The target is an S26 family signal peptidase from Gammaproteobacteria.

Target sequence: MPLRLFRVTGHSMCPYLNDGDYVVTRRCTADALREGDVIAVAHQRLGPIIKRIAAIQAGHTLQLAGDNSAASTASECIGAVPGASVLGRVVWRIRR

Starting antibody Fv, heavy chain (HC) then light chain (LC), each numbered sequentially from its first residue: VH: DVQLQESGPGLVKPSQSLSLTCSVTGYPLNPIDDDSWIRQFPGNKLEWMGYIFLYGKTYFNPSLKSRFSITRDTSKNQFFLKLNSVTTEDTATYYCTRADFMAHLMAFWGQGTSVTVSS VL: DIQLTQTTSSLSASLGDRVTISCRASQDVGIDLNWYQQKPDGTVKLLIYYKFFLQSGVPSRFTASGSGRDYSLAISNLEQEDIATYFCQQDEDEPTTFGGGTKLEIK

Computed backbone of the complex, before any changes:
Amino acid sequence: MPLRLFRVTGHSMCPYLNDGDYVVTRRCTADALREGDVIAVAHQRLGPIIKRIAAIQAGHTLQLAGDNSAASTASECIGAVPGASVLGRVVWRIRR
Amino acid sequence: DVQLQESGPGLVKPSQSLSLTCSVTGYPLNPIDDDSWIRQFPGNKLEWMGYIFLYGKTYFNPSLKSRFSITRDTSKNQFFLKLNSVTTEDTATYYCTRADFMAHLMAFWGQGTSVTVSS
Amino acid sequence: DIQLTQTTSSLSASLGDRVTISCRASQDVGIDLNWYQQKPDGTVKLLIYYKFFLQSGVPSRFTASGSGRDYSLAISNLEQEDIATYFCQQDEDEPTTFGGGTKLEIK
Repeated sequence: MPLRLFRVTGHSMCPYLNDGDYVVTRRCTADALREGDVIAVAHQRLGPIIKRIAAIQAGHTLQLAGDNSAASTASECIGAVPGASVLGRVVWRIRR
Repeated sequence: DVQLQESGPGLVKPSQSLSLTCSVTGYPLNPIDDDSWIRQFPGNKLEWMGYIFLYGKTYFNPSLKSRFSITRDTSKNQFFLKLNSVTTEDTATYYCTRADFMAHLMAFWGQGTSVTVSS
Repeated sequence: DIQLTQTTSSLSASLGDRVTISCRASQDVGIDLNWYQQKPDGTVKLLIYYKFFLQSGVPSRFTASGSGRDYSLAISNLEQEDIATYFCQQDEDEPTTFGGGTKLEIK
């Protein structure tokens, strides 16, 4: 499906996204991802999460970060995330 | 807990329209949520029919062409299917489904309602 | 459309067994493969979403795996309540499609 709807939980993306907001994501290929994009990703340990791409490494391996450093899991605690795990790139926000 | 229940006629004549209602309890419908219809033919084949979400935006299976529509009435906590110009090939069990908060998943299903299209 | 093939339409097993149900896609569907259980009374439940994750309330004896075009659902310590038909479903491309189902019976 080209568009998906996710509900935001927690505070790691504040102030860009607040707890209870919704995002609309668009499916995209790994090579279309850019540093600074906000993505929904199926993280094997954490489940579905929404984070910003901090860096893109070889083979489309992604380093992720939250926008709120006080509330965010550190990038090394999230681990490397393969581009194939991306559910979509956020293209729209729906504030509650 | 979220519960869905389909209702409507069990028998429809060829060339007429099929109308079904999905009644939702345990959670108020809102215009953002994803709600879908799925049918199961004799012989167990499942077919996704389409969904409605995001303030009335709809996507339909191309196999239904322009015969199919979904509408939603949040004040009644209900959503609806209409399938026009039915034939015996539309005989199936019809399910309504709802996504949970984790994207476009058919996480909650109604119990299904059997519809026969026959003269 | 992406075709999903469950070549085993019926499977017999004994209580306590481990069984594996296969699903082959006509193309790589990546993370977008899900599994559903349909009980004999017609009741349908989501079991596995995004290839790996258990839906809330699903016992941990259900597991899933896959890569490329080949996907599988495994059930450990088979119980009477597991008698059902199991369907894979892809959401990689429109329209979303289902496999033909695998009916699990107790011998």

Nothing here was measured: the interfaces were generated by a model, and every effect on binding was predicted computationally from them.

## Candidate 1: LC Asp32→Tyr

Mutant LC Asp32→Tyr; the target binding was predicted to be preserved, so the parent sequence, here the starting design, stayed as it was. LC residue 32 sits in CDR-L1. Its aspartate formed salt bridges with the target's Arg4 and Arg27. The tyrosine gave those up but lay against both arginines and target Leu87. A plausible reading is that contact from a large aromatic side chain made up for the lost charge pairing.

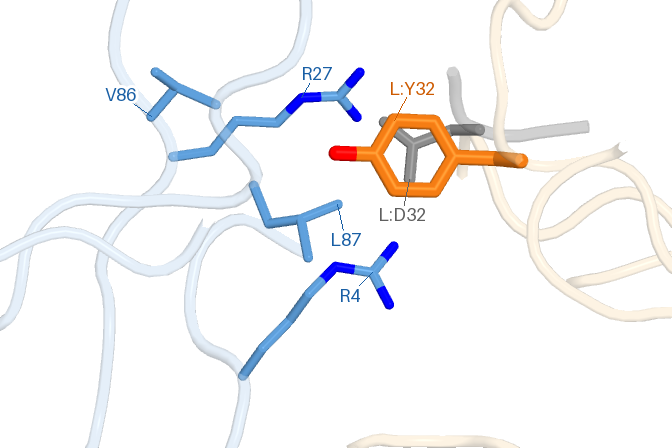
LC Asp32→Tyr beside target residues Arg4, Arg27, Val86 and Leu87, with the old side chain in gray, the new one in orange and the target in blue. In every panel, a dashed line is a polar contact in that particular model; the text counts only contacts that most of the models share.

## Candidate 2: HC Ile32→Leu + HC Tyr59→Phe

With HC Ile32→Leu + HC Tyr59→Phe, binding was predicted to come out weaker than for the parent sequence, and neither mutation was kept. HC Ile32, in CDR-H1, had nestled against target Leu5, Tyr22 and Ile94; leucine kept only the Ile94 contact. HC residue 59, in CDR-H2, made only glancing contact, with target Leu3 before and Pro2 after. The shrunken nonpolar contact at position 32 may have contributed, but the pair was never separated.

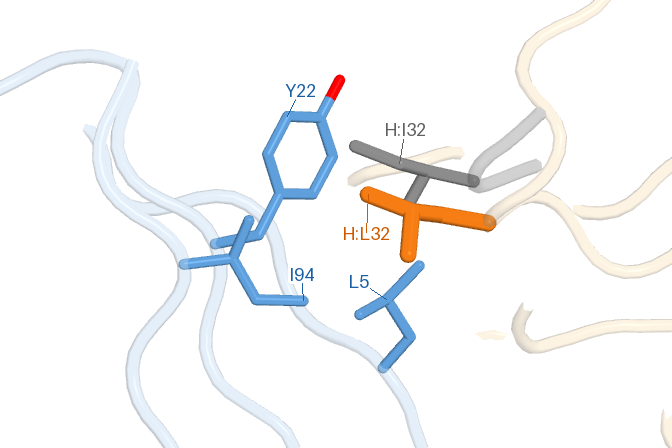
HC Ile32→Leu beside target residues Leu5, Tyr22 and Ile94.

## Candidate 3: HC Tyr27→Leu + LC Asp91→Ser

Here HC Tyr27→Leu + LC Asp91→Ser was predicted to lower binding, and the parent sequence was retained. HC Tyr27, in CDR-H1, had brushed target Tyr22, and leucine lost even that. LC Asp91, in CDR-L3, had sat lightly against target Met1, Arg4 and Arg27; serine's backbone hydrogen-bonded to Arg4. Elsewhere, the backbone pairing of HC Phe101 with target Arg7 disappeared. Removing a negative charge near two arginines probably did not help, though the two mutations cannot be told apart.

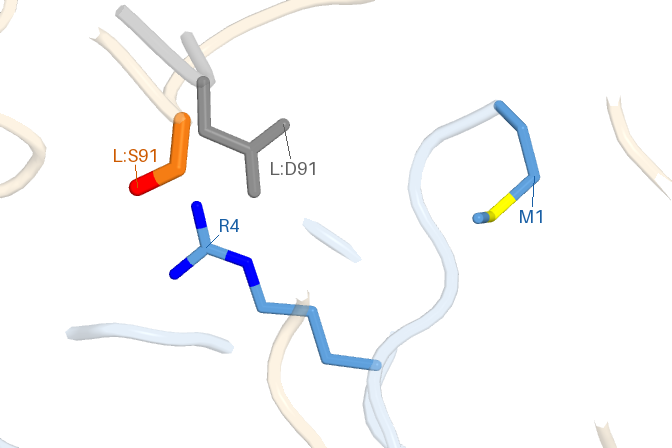
LC Asp91→Ser beside target residues Met1 and Arg4.

## Candidate 4: HC Asp34→Val + LC Phe53→Trp

When you put HC Asp34→Val + LC Phe53→Trp into the binder, affinity for the target was predicted to fall sharply. Both mutations were dropped. HC Asp34, in CDR-H1, had only grazed target Leu5. LC Phe53, in CDR-L2, had done much more, covering target Ala42, His43, Gln44 and Gly47. The model could not place either new side chain reliably, so the contacts do not tell us why the pair did so badly, or which member was responsible.

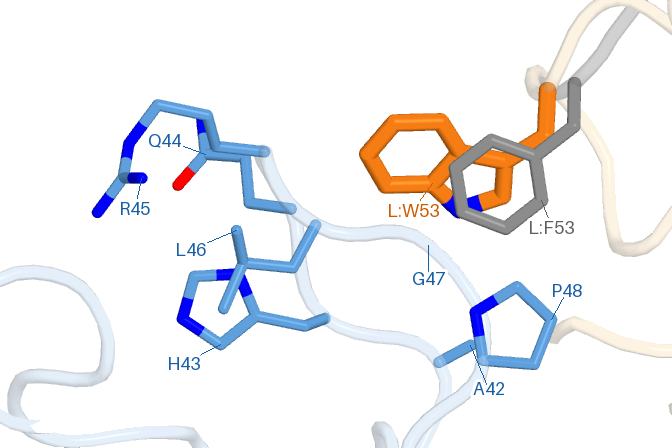
LC Phe53→Trp beside the target stretch from Ala42 to Pro48.

## Candidate 5: HC Phe101→Pro + HC Ala103→Ile

The effect of HC Phe101→Pro + HC Ala103→Ile on binding was predicted to be favorable, and both mutations went into the new parent sequence. Both sit in CDR-H3. At 101, proline kept the phenylalanine's backbone hydrogen bonding with target Arg7 and its contact with that residue. At 103, the alanine's backbone pairing with target Leu5 gave way to isoleucine side-chain contact with Pro48. Neighboring HC His104 now hydrogen-bonded to the backbone of Leu5 and lay against it. The larger nonpolar side chain at 103 may suit Pro48, but the gain belongs to the pair.

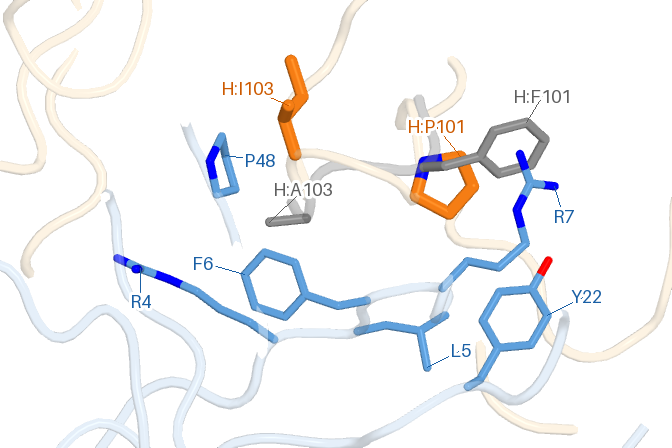
HC Phe101→Pro and HC Ala103→Ile beside target residues Arg4, Leu5, Phe6, Arg7, Tyr22 and Pro48.

## Candidate 6: HC Asp33→Leu + HC Pro101→Tyr

Mutant HC Asp33→Leu + HC Pro101→Tyr; the target binding was predicted to be preserved, and the parent sequence did not change. HC Asp33, in CDR-H1, had just touched target Tyr22, and leucine made no lasting contact. In CDR-H3, Tyr101 kept the backbone pairing with target Arg7 and reached Leu5 and Tyr22. HC Trp48 and Tyr51 also gained contacts at the target's first residues, while HC Leu54 lost Val24, LC Asp32 lost its salt bridge to Arg27, and LC Phe53 lost Ala42. Those gains and losses may simply have offset each other.

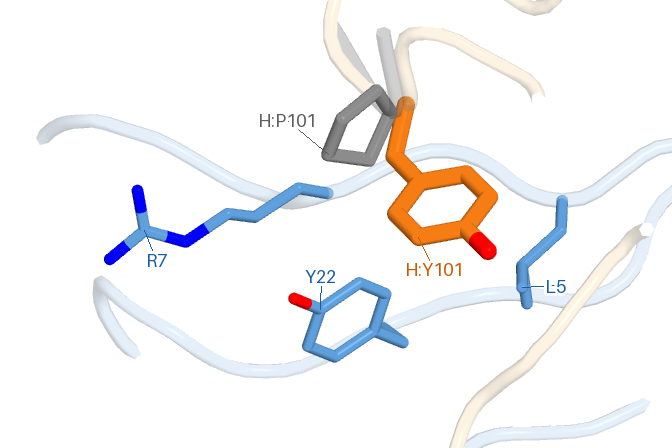
HC Pro101→Tyr beside target residues Leu5, Arg7 and Tyr22.

## Candidate 7: HC Leu54→Val + LC Glu94→Leu

With HC Leu54→Val + LC Glu94→Leu, binding was predicted to come out stronger than for the parent sequence, and both mutations were carried forward. In CDR-H2, Leu54 had rested on target Val24; the smaller valine touched Leu5, Val24 and Ile94 only lightly. In CDR-L3, Glu94 had met Pro2, and leucine covered both Met1 and Pro2. Nearby, HC Phe53 picked up Arg4 and Leu5, HC Tyr51 picked up Met1, and LC Asp32 lost its salt bridge with Arg27. A nonpolar side chain at LC 94 plausibly suits nonpolar Met1 and Pro2 better than a charged one, but the two mutations were not tested apart.

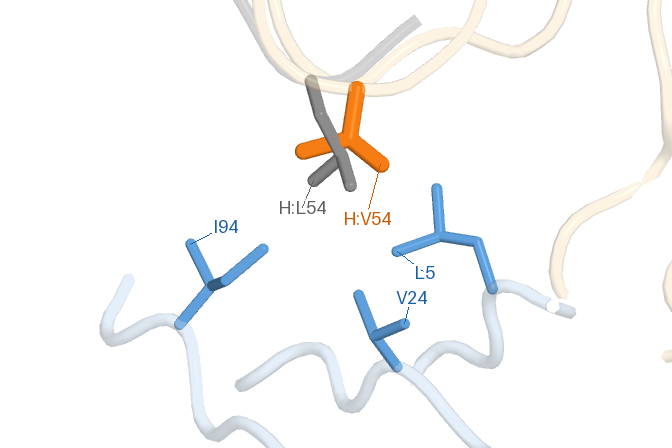
HC Leu54→Val beside target residues Leu5, Val24 and Ile94.

## Candidate 8: HC Ile32→Thr

Here HC Ile32→Thr was predicted to lower binding, and isoleucine stayed in the parent sequence. This was the same CDR-H1 position as in candidate 2, now changed alone. Isoleucine had been pressed against target Tyr22 and Ile94. Threonine still reached those two and Leu5, but only weakly, and a new contact between HC Tyr55 and target Trp92 did not compensate. Threonine is more polar than isoleucine, which likely makes it a poorer partner for this largely nonpolar patch.

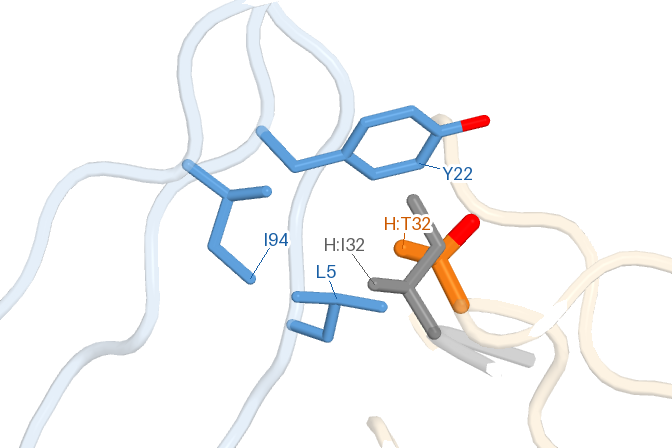
HC Ile32→Thr beside target residues Leu5, Tyr22 and Ile94.

## Candidate 9: HC Tyr55→Trp + HC Lys57→Gly

When you put HC Tyr55→Trp + HC Lys57→Gly into the binder, affinity for the target was predicted to fall by a large margin, and the parent sequence was kept. Both positions are in CDR-H2. Tyr55 had lain on target Ile94, and Lys57 on Leu3. Neither replacement was positioned with any certainty, so there is no contact-based explanation, and no way to divide the loss between them.

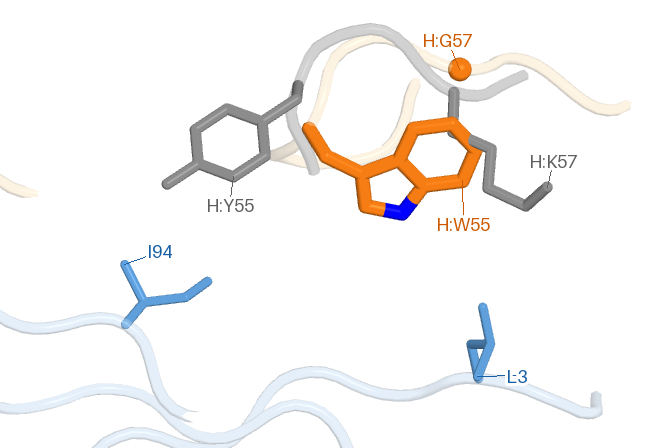
HC Tyr55→Trp and HC Lys57→Gly beside target residues Leu3 and Ile94.

## Candidate 10: HC Met102→Trp

The effect of HC Met102→Trp on binding was predicted to be strongly detrimental, and methionine was retained. In CDR-H3, Met102 had contacted target Thr9. Tryptophan kept that contact and added Arg7, so the local picture looked richer. Around it, however, HC Lys57 lost Leu3, HC Ile103 lost Pro48, and LC Phe53 lost Ala42. The inference is that the bulkier side chain cost more in neighboring contacts than it gained for itself.

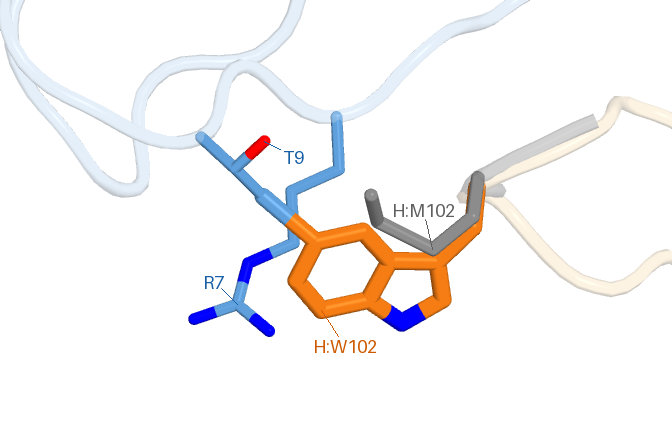
HC Met102→Trp beside target residues Arg7 and Thr9.

## Candidate 11: LC Tyr50→Gly + LC Leu94→Val

Mutant LC Tyr50→Gly + LC Leu94→Val; the target binding was predicted to be greatly diminished, so neither mutation was adopted. LC Tyr50, in CDR-L2, had covered target Ala42, Pro48 and Leu87; glycine made no steady contact. In CDR-L3, Val94 still met Met1 and Pro2, as leucine had. HC Tyr51 and Phe53 gained contacts, but HC His104 lost Leu5, and LC Phe53 lost Ala42 and His43. Glycine has no side chain to replace the tyrosine's, which probably mattered, though valine's share remains unknown.

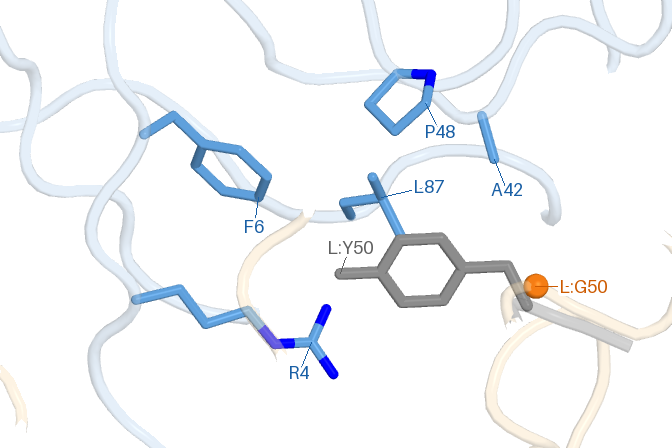
LC Tyr50→Gly beside target residues Arg4, Phe6, Ala42, Pro48 and Leu87.

## Candidate 12: LC Asp91→Ser + LC Asp93→Ser

With LC Asp91→Ser + LC Asp93→Ser, binding was predicted to come out weaker than for the parent sequence, which kept both aspartates. Both lie in CDR-L3. Ser91 preserved the backbone hydrogen bonds with target Met1 and Arg4 but lost side-chain contact with Met1. Asp93 had formed a salt bridge with target Arg27; serine merely grazed Met1. HC Asn30 gained a hydrogen bond to Tyr22, while several contacts elsewhere were lost. Removing two negative charges near target arginines is a likely contributor.

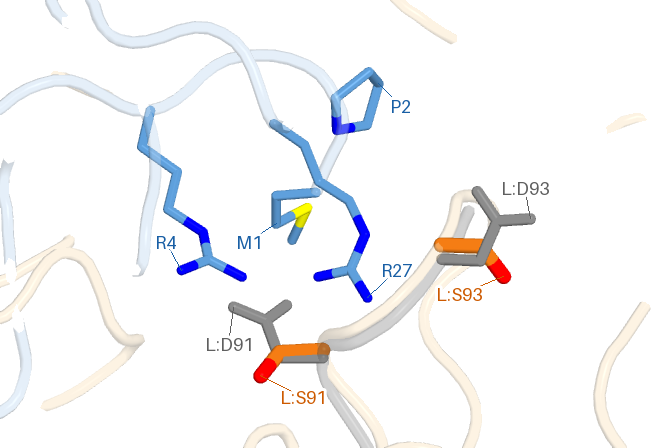
LC Asp91→Ser and LC Asp93→Ser beside target residues Met1, Pro2, Arg4 and Arg27.

## Candidate 13: HC Tyr51→Gln

Here HC Tyr51→Gln was predicted to keep binding steady, and tyrosine stayed in the parent sequence. In CDR-H2, Tyr51 had rested on target Met1, a contact that glutamine did not maintain. HC Phe53 gained Val24, while LC Phe53 lost Ala42 and His43. Since this mutation was tested alone, the Met1 contact from position 51 appears to be dispensable in the model.

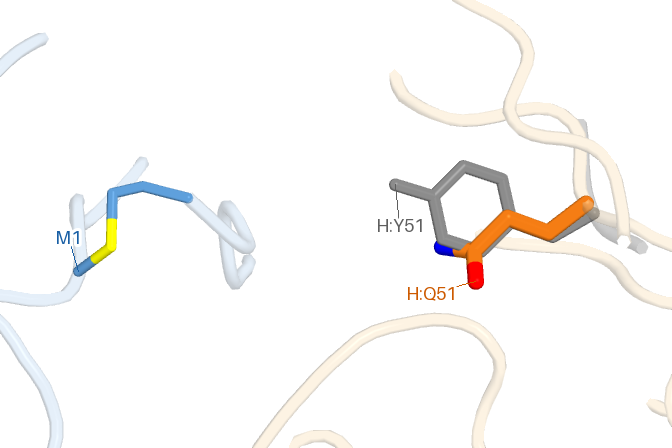
HC Tyr51→Gln beside target residue Met1.

## Candidate 14: LC Tyr49→Arg + LC Tyr50→Arg

When you put LC Tyr49→Arg + LC Tyr50→Arg into the binder, affinity for the target was predicted to drop steeply, and both tyrosines were kept. Framework Tyr49 had sat on target Pro48, and its CDR-L2 neighbor Tyr50 on Ala42, Pro48 and Leu87. The arginines had no trustworthy placement, so the contacts are silent. Still, two positive charges would be expected to suit that nonpolar surface poorly.

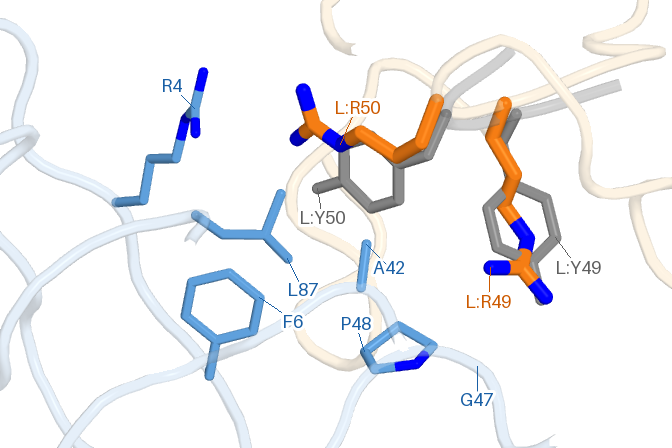
LC Tyr49→Arg and LC Tyr50→Arg beside target residues Arg4, Phe6, Ala42, Gly47, Pro48 and Leu87.

## Candidate 15: HC Phe53→Trp + LC Tyr50→Trp

The effect of HC Phe53→Trp + LC Tyr50→Trp on binding was predicted to be severely detrimental, and the parent sequence was unchanged. HC Phe53, in CDR-H2, had spanned target Leu3, Arg4 and Leu5, while LC Tyr50 had held Ala42, Pro48 and Leu87. Both tryptophans were modelled too uncertainly to interpret. Aromatic character alone evidently did not rescue the pair, but the cause remains open.

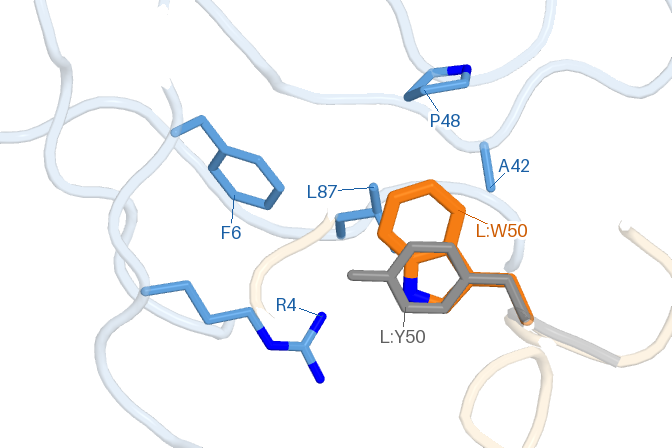
LC Tyr50→Trp beside target residues Arg4, Phe6, Ala42, Pro48 and Leu87.

## Candidate 16: LC Asp32→Asn + LC Asp91→Thr

Mutant LC Asp32→Asn + LC Asp91→Thr; the target binding was predicted to be heavily diminished, and both aspartates remained. Asn32 replaced the salt bridge to target Arg4 with a hydrogen bond. Thr91 kept the backbone hydrogen bonds with Met1 and Arg4 but lost side-chain contact with Met1. Two negative charges facing a positively charged region were gone, which probably hurt, though their separate contributions are unknown.

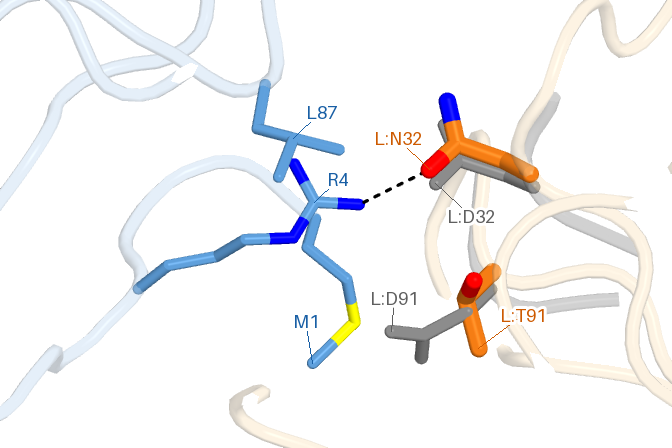
LC Asp32→Asn and LC Asp91→Thr beside target residues Met1, Arg4 and Leu87.

## Candidate 17: HC His104→Ser

With HC His104→Ser, binding was predicted to come out stronger than for the parent sequence, and serine was adopted. In CDR-H3, His104 had lain against target Arg4, Leu5 and Phe6. Serine kept contact with Arg4 and Phe6, its side chain hydrogen-bonded to the backbone of Leu5, and its own backbone hydrogen-bonded to Arg4. LC Tyr50 and Asp91 also gained contacts with Arg4, the latter a salt bridge, and HC Phe53 gained Val24. A small polar side chain seems to fit here, and this mutation was tested alone.

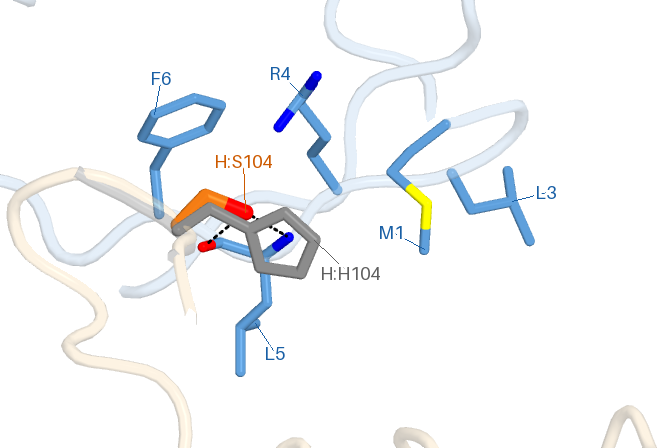
HC His104→Ser beside target residues Met1, Leu3, Arg4, Leu5 and Phe6.

## The best design

Candidate 17 was the overall best, with far stronger predicted binding than the starting design. It carried HC Leu54→Val, HC Phe101→Pro, HC Ala103→Ile, HC His104→Ser and LC Glu94→Leu.

Final design, HC then LC: VH: DVQLQESGPGLVKPSQSLSLTCSVTGYPLNPIDDDSWIRQFPGNKLEWMGYIFVYGKTYFNPSLKSRFSITRDTSKNQFFLKLNSVTTEDTATYYCTRADPMISLMAFWGQGTSVTVSS VL: DIQLTQTTSSLSASLGDRVTISCRASQDVGIDLNWYQQKPDGTVKLLIYYKFFLQSGVPSRFTASGSGRDYSLAISNLEQEDIATYFCQQDEDLPTTFGGGTKLEIK

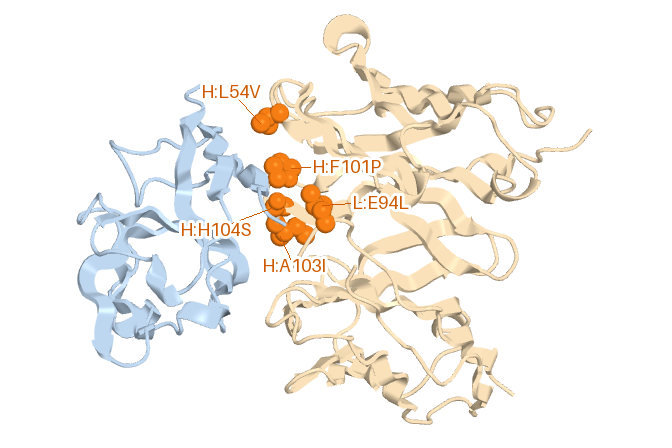
The whole final complex, with the target in pale blue, the binder in pale orange and the side chains that differ from the start as orange spheres.

## What this target wants from a binder

The predictions favor a binder that pairs nonpolar contact with well-placed negative charge. Isoleucine at HC 32 suits the patch of target Leu5, Tyr22 and Ile94; threonine alone weakened it, as did leucine in a pair. On the light chain, Tyr50 and Phe53 cover the surface around Ala42, Pro48 and Leu87. Every replacement tried there came out far worse, though always alongside another mutation.

Target Arg4 and Arg27 favor acidic partners at LC 91 and 93. Losing those charges always accompanied weaker predicted binding, again only in pairs. LC 32 is more forgiving, since tyrosine alone held steady.

In CDR-H3, the predictions favor serine at 104 and methionine rather than bulky tryptophan at 102, both tested singly. Proline at 101 and isoleucine at 103 helped as a pair, as did valine at HC 54 with leucine at LC 94. HC 51 tolerates change. What to avoid is extra bulk at HC 102, polarity at HC 32 and, more tentatively, arginine at LC 49 and 50 or the loss of LC acids facing the arginines.